# Designing a minibinder for a Cupriavidus lipoprotein

The target is a lipoprotein from Cupriavidus, or possibly one domain of it.

Target sequence: MLTTKLVPALMAISLTACAVTADAGEKTLTGNIQIKGNEPFPIVMMQTSQETWELIGLPIPEARALEGRQATVTGTVARAPGPNVWLPSLRVNGKAKPAQP

Starting binder: SEQELKSIVNWIKEKIEDIKEYIKEEGPTEKLYKLGKKSLKNTVMDMVRSSKKLMKAVMKEFKKEMKKFKKDFKKMLKEAKQQ

The predicted pose of the binder on its target:
């Protein structure tokens, strides 16, 4: 049975299998933020040490503040990496944070 | 490879649907349609530019998807004018 607990520090308990559970597709990525395309249709990406991910739902002003810098983001996997997936994607569910040097 | 091309084409289709949704919410105009098409084209070309063979195959499929997108945009524009 998959764990039924939220992150202990929050004392909130959630059961499995939704976008807010810690186990179900939640992922933290660290890498360089890149913005491709033109307004109003930018595409936000993160180049990690392993592969490039598309970031969905990161507000554009926040992405521009971090553009070209190392950052850490957390979110729900929307398009998982795999042999038939050209560009995996993460749906960001919080603020991106600068990575410390 | 054929699997990589298929994955890229599926990504293009997904982005076209995203662009169509944005245009519909903002009110379809020829300007937004042309910006969406150009922005997607430039992004795709930039992402596959390391392989001329892959780029040629991707751009061939991109043209096919743009014909479909144009038809969808014209329908949206006609419906918006009718209110």
């Amino acid at each position: 049975m998959l764990t039924t607990k939220l992150v202990p520090a929050l004392m909130a308990i959630s059961l499995t299998a939704c976008a807010v559970t810690a186990d179900a597709g939640e992922k933290t990525l660290t890498g360089n933020i890149q913005i491709k395309g033109n307004e109003p249709f930018p595409i936000v990406m993160m180049q990690t040490s392993q592969e490039t991910w598309e970031l969905i739902g990161l507000p554009i002003p926040e992405a521009r503040a971090l553009e070209g810098r190392q950052a850490t983001v957390t979110g729900t996997v929307a398009r998982a990496p795999g042999p038939n997936v050209w560009l995996p994607s993460l749906r960001v569910n919080g603020k991106a944070k600068p990575a410390q040097p | 490879s054929e699997q990589e091309l298929k994955s890229i084409v599926n990504w293009i289709k997904e982005k076209i649907e995203d662009i169509k949704e944005y245009i519909k919410e903002e009110g379809p105009t020829e300007k937004l349609y042309k910006l969406g098409k150009k922005s997607l084209k430039n992004t795709v070309m930039d992402m596959v530019r390391s392989s001329k063979k892959l780029m040629k195959a991707v751009m061939k499929e991109f043209k096919k998807e743009m014909k479909k997108f144009k038809k969808d945009f014209k329908k949206m524009l006609k419906e918006a004018k009718q209110q």

Every structure and binding outcome here is predicted, not measured.

## 1. W11D, I19T, D46E

Would this mutant hurt the binder's grip?

Yes, predicted binding weakens greatly, and no reliable pose emerges. Binder Trp11, in helix 1, had packed against target Ile43, Trp86 and Leu87 and hydrogen-bonded to Glu54, while binder Ile19 met target Phe41. Small polar replacements probably serve these hydrophobic surfaces poorly. Binder Asp46, in helix 2, had paired with target Lys36.

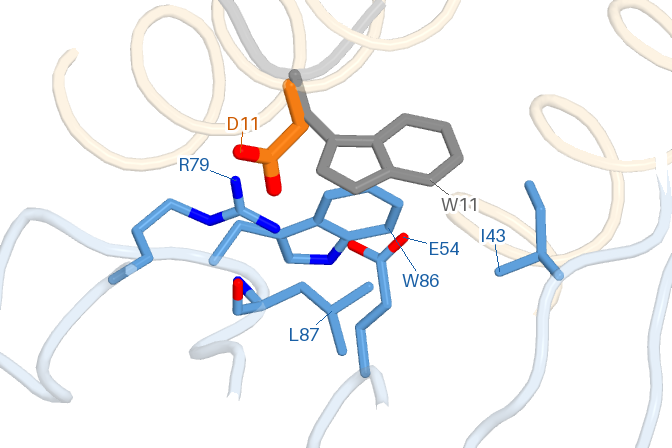
W11D, overlaid on the earlier pose near target Ile43, Glu54 and Trp86, with the old side chain gray, the new orange and target residues blue. Throughout, dashed lines are the polar contacts of just the one model drawn; the text counts only contacts that most of the models share.

## 2. W11F, Y22N, T43K

Are these substitutions tolerated without loss of affinity?

No, predicted affinity drops sharply, with no dependable pose. Phenylalanine cannot make Trp11's hydrogen bond, and asparagine lacks the ring that binder Tyr22 laid against target Pro40 and Phe41. Lysine replaces Thr43, which bonded to target Gly37's backbone. Any of these could be responsible.

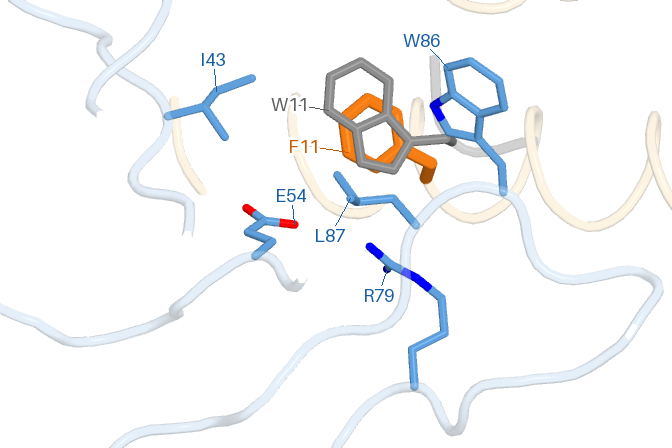
W11F near target Ile43, Glu54 and Trp86.

## 3. Q3I, S7P, D46E

Do these changes make a weaker binder?

No, computed binding is about unchanged. Binder Pro7 gives up serine's hydrogen bonds to the backbone of target Asn84 and Trp86 but packs against both. Position 3 loses only a faint contact. Binder Glu46 keeps the salt bridge to target Lys36, making D46E an unlikely culprit in mutant 1.

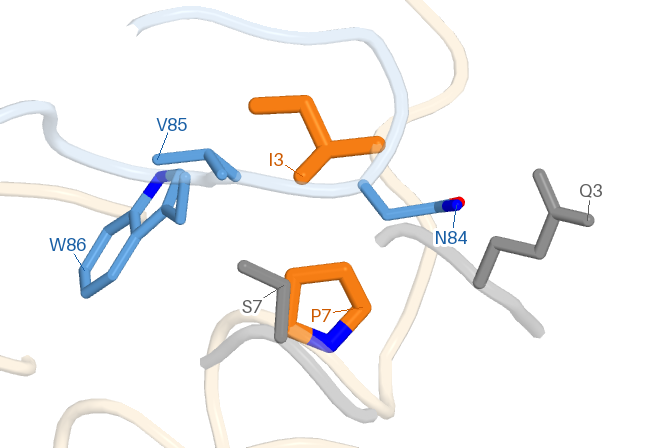
S7P and Q3I near target Asn84, Val85 and Trp86.

## 4. I19V, M47N

Would this mutant be a stronger or weaker candidate?

Much weaker, the prediction suggests, and its pose is uncertain. Binder Met47 had nestled against target Met45, Trp86 and Leu87, an oily patch that probably suits asparagine poorly. Valine also shortens the side chain facing target Phe41.

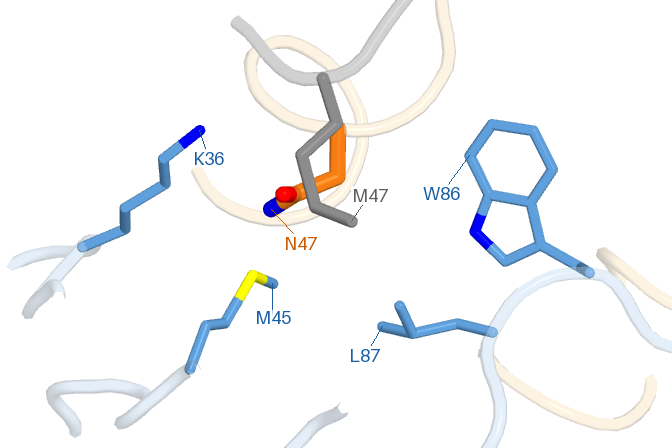
M47N near target Met45, Trp86 and Leu87.

## 5. K15M, L32M, L35E

Does this mutant lose affinity?

Yes, predicted affinity falls. Replacing binder Lys15 removes a salt bridge to target Glu54. In helix 2, Met32 only grazes target Phe41, much as leucine did. Glu35 packs against target Pro40 and Phe41, but placing a charge on those nonpolar rings may be costly.

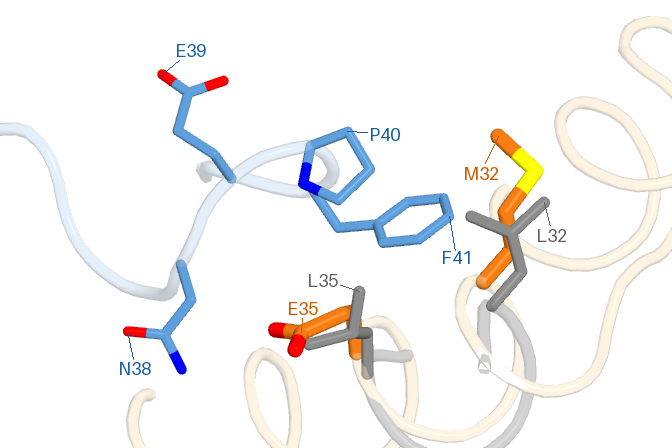
L35E and L32M near target Pro40 and Phe41.

## 6. I8F, L35A

Is my colleague right that this mutant binds more poorly than the running best?

No, it is predicted to bind more strongly and becomes the running best. Binder Phe8 and Ala35 keep their predecessors' partners, target Trp86 and Phe41 respectively. Binder Gln3 gains hydrogen bonds to target Pro83 and Asn84, although some packing by binder Met47 and Val48 disappears. Neither substitution can be credited alone.

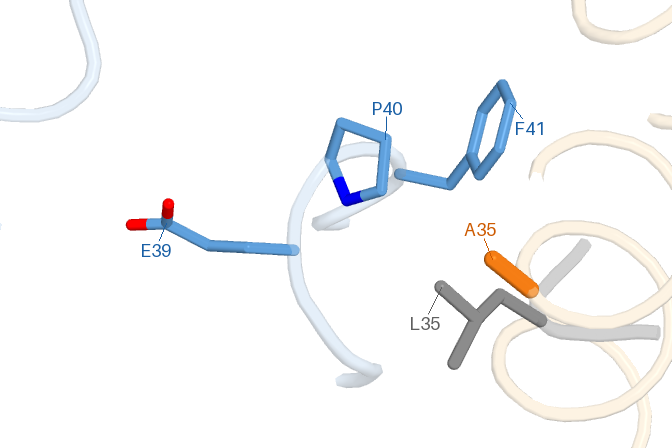
L35A near target Pro40 and Phe41.

## 7. E4V, E14K, D46N

Would these substitutions loosen the binder's hold?

Yes, modelled binding weakens. Binder Lys14 loses glutamate's salt bridge to target Arg79, and Asn46 offers target Lys36 only a hydrogen bond. Val4 merely brushes target Trp86, where glutamate had packed. Both target residues from those salt bridges are positive and probably prefer acidic partners.

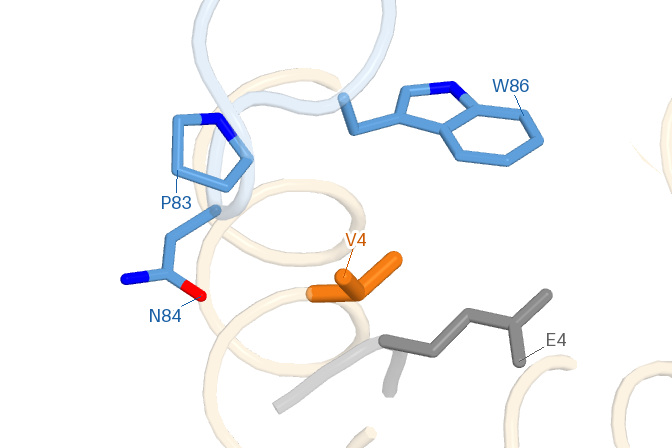
E4V near target Pro83, Asn84 and Trp86.

## 8. Q3G, L32M, L40Q

Can the binder take these changes without losing affinity?

No, computed affinity declines. Glycine erases binder Gln3's bonds to target Pro83 and Asn84, and Gln40 loses leucine's light touch on target Ile43. Binder Met32 reaches target Pro40 as well as Phe41, without rescuing the mutant.

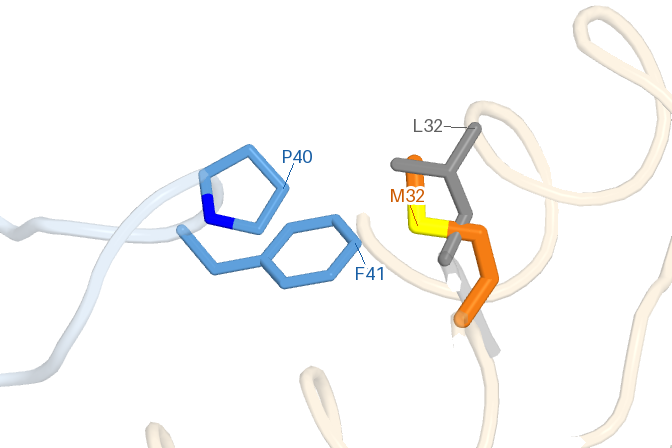
L32M near target Pro40 and Phe41.

## 9. L32M, K38A

Does this pair make a weaker binder?

Yes, it is predicted to be weaker. Binder Met32 again adds target Pro40, while position 38 skims target Asn38 before and after. The contacts do not explain the loss.

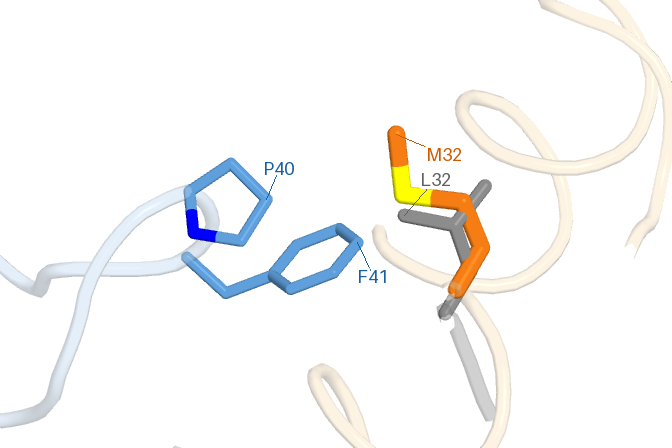
L32M near target Pro40 and Phe41.

## 10. S7G, K38H, N42T

Is this a stronger or weaker candidate?

Neither; in prediction it seems about equivalent. Binder Gly7 loses most of serine's packing along target Asn84, Val85 and Trp86, and binder Gln3 loses its hydrogen bonds, so these contacts appear dispensable. Binder positions 38 and 42 remain marginal neighbors of target Asn38.

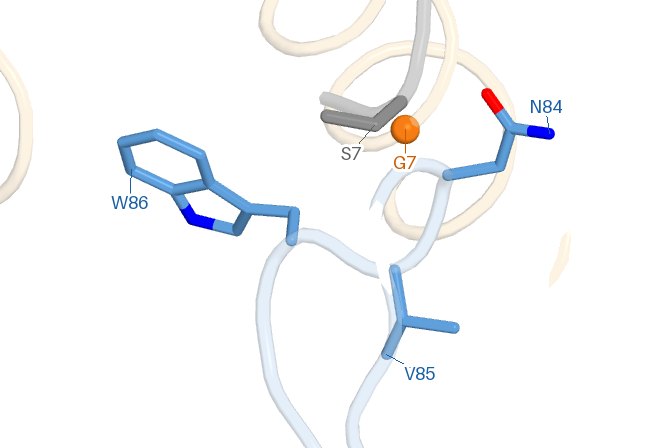
S7G near target Asn84, Val85 and Trp86.

## 11. E4L, L32F, S39Y

Do these substitutions cost affinity?

Yes, the predicted loss is large. Binder Ser39 had hydrogen-bonded to the backbone of target Asn38 and Phe41. Tyrosine packs against target Gly37, Phe41 and Ile43 but forfeits those bonds, perhaps being too bulky for this loop. Binder Phe32 also loses target Phe41, while Leu4 keeps target Trp86.

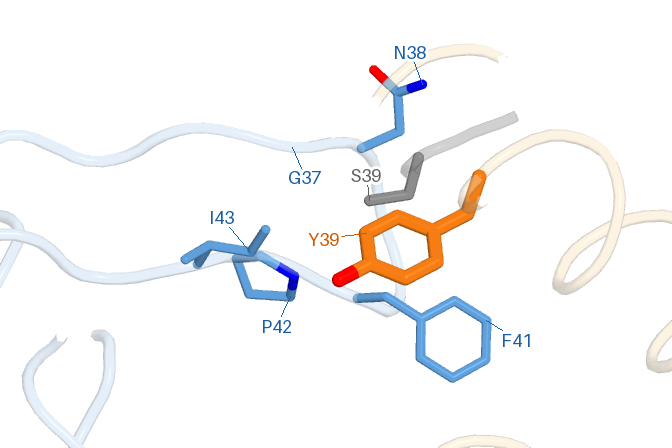
S39Y near target Gly37, Asn38, Phe41 and Ile43.

## 12. E14Q, I19V, T43D

Does this mutant bind more poorly than the running best, as my colleague thinks?

Yes, predicted binding is far poorer, with no trustworthy pose. Binder Gln14 lacks the charge that paired with target Arg79, and Val19 offers target Phe41 less surface. Aspartate introduces a charge where binder Thr43 packed against target Lys36 and Ile43, possibly an awkward place to shed water.

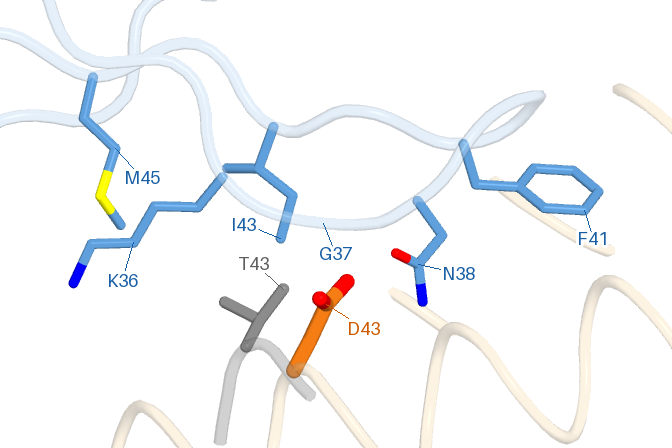
T43D near target Lys36, Gly37 and Ile43.

## 13. E2Q, F8I, T43V

Would this mutant hurt the binder's grip?

No, predicted binding improves, making it the running best. Binder Val43 keeps threonine's packing against target Lys36 and Ile43 without the hydrogen bond to Gly37, suggesting that nonpolar fit matters more here. Binder Ile8 returns, still against target Trp86, and position 2 makes no lasting contact. The credit cannot be divided.

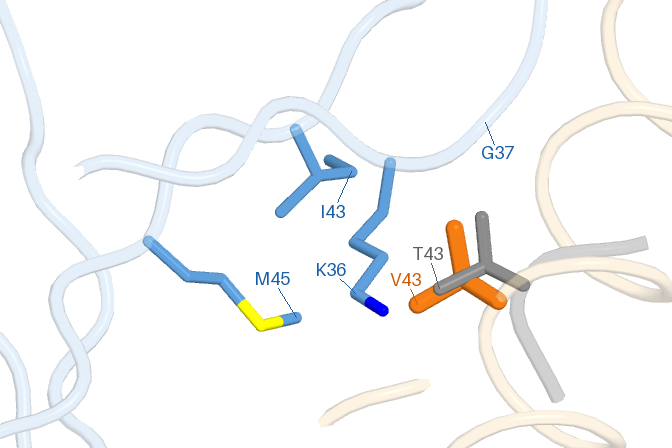
T43V near target Lys36, Gly37 and Ile43.

## 14. E4Y, K38Q, D46E

Are these changes tolerated without loss of affinity?

Yes, and computed affinity even improves, so this becomes the running best. Where glutamate had only grazed target Trp86, binder Tyr4 lies against Asn84, Val85 and Trp86. Binder Glu46 adds packing to its salt bridge with target Lys36, while Gln38 stays peripheral. The broad tyrosine ring plausibly helps, though it is never tested alone.

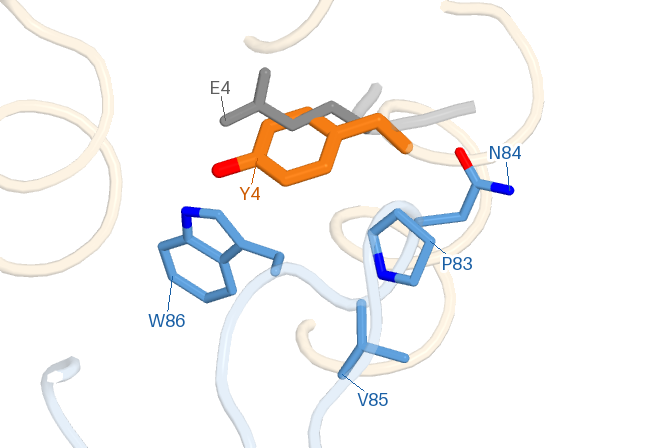
E4Y near target Asn84, Val85 and Trp86.

## 15. Q3R, I23A, L32A

Do these substitutions make a weaker binder?

Yes, weaker in the model. Binder Ala32 loses most of leucine's packing on target Pro40 and Phe41, and Ala23 no longer reaches Phe41, probably leaving that ring less covered. Binder Arg3 still meets target Asn84, but binder Ser1 loses its hydrogen bond there.

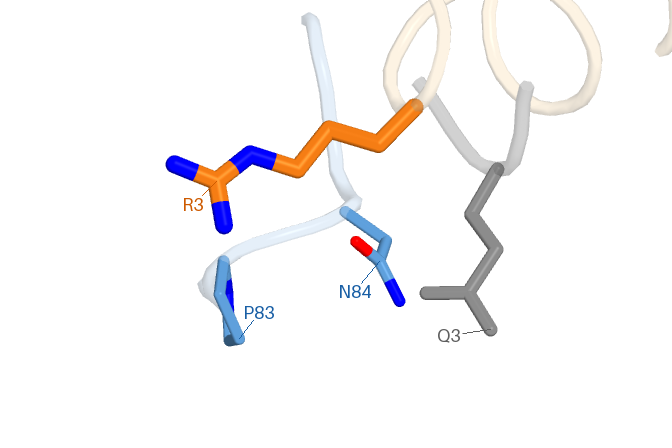
Q3R near target Pro83 and Asn84.

## 16. E14D, I19L, Q38R

Would this mutant be a stronger or weaker candidate?

Weaker, the prediction suggests. Binder Asp14 still pairs with target Arg79, Leu19 still meets target Phe41, and Arg38 stays peripheral. Binder Leu32 loses target Pro40, but the contacts otherwise explain little.

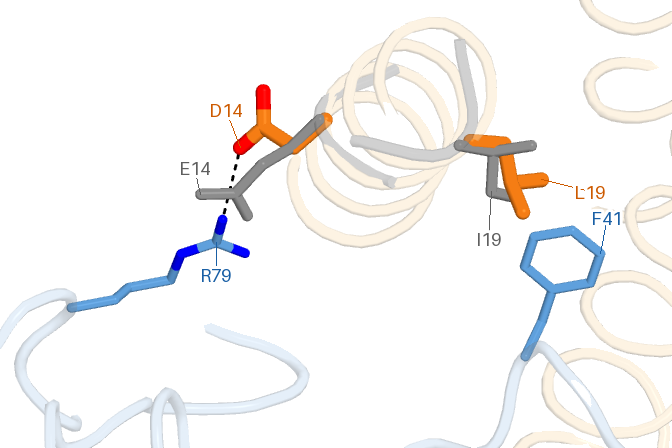
E14D and I19L near target Arg79 and Phe41.

## What the target wants

Mutant 14 is the best overall, predicted to bind far better than the start. It carries E2Q, E4Y, L35A, K38Q, T43V and D46E.

Final binder: SQQYLKSIVNWIKEKIEDIKEYIKEEGPTEKLYKAGKQSLKNVVMEMVRSSKKLMKAVMKEFKKEMKKFKKDFKKMLKEAKQQ

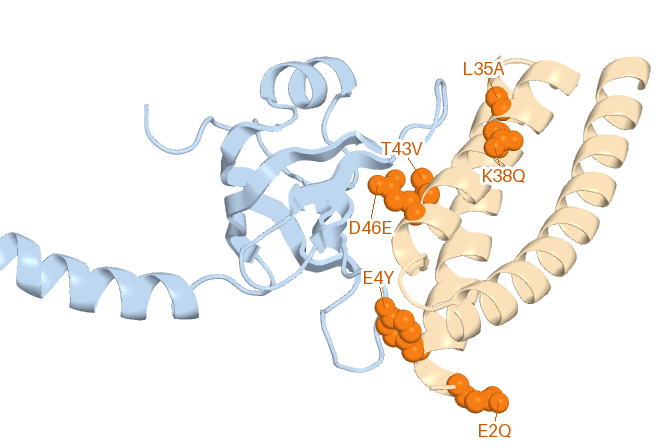
The final complex, with the target pale blue, the binder pale orange and side chains differing from the start as orange spheres.

The predictions favor covering two hydrophobic regions, although every substitution was tested alongside others. Around target Trp86, the binder uses aromatic Tyr4 and Trp11 with nonpolar Ile8 and Met47. Around target Phe41, it uses Ile19, Tyr22, Leu32 and small Ala35. Between them, the favored binder residues are a compact hydrogen-bonding Ser39 and a nonpolar Val43.

The predictions also favor complementary charges: binder Glu14 with target Arg79, Lys15 with target Glu54, and an acid at 46 with target Lys36. Binder position 7 appears forgiving.

They argue against charge at binder positions 35 and 43, bulk at 39, and a polar residue at 47. Binder Trp11, Glu14, Ile19 and Leu32 are best kept, since every mutant replacing one has poorer predicted binding, even when the replacement is chemically similar.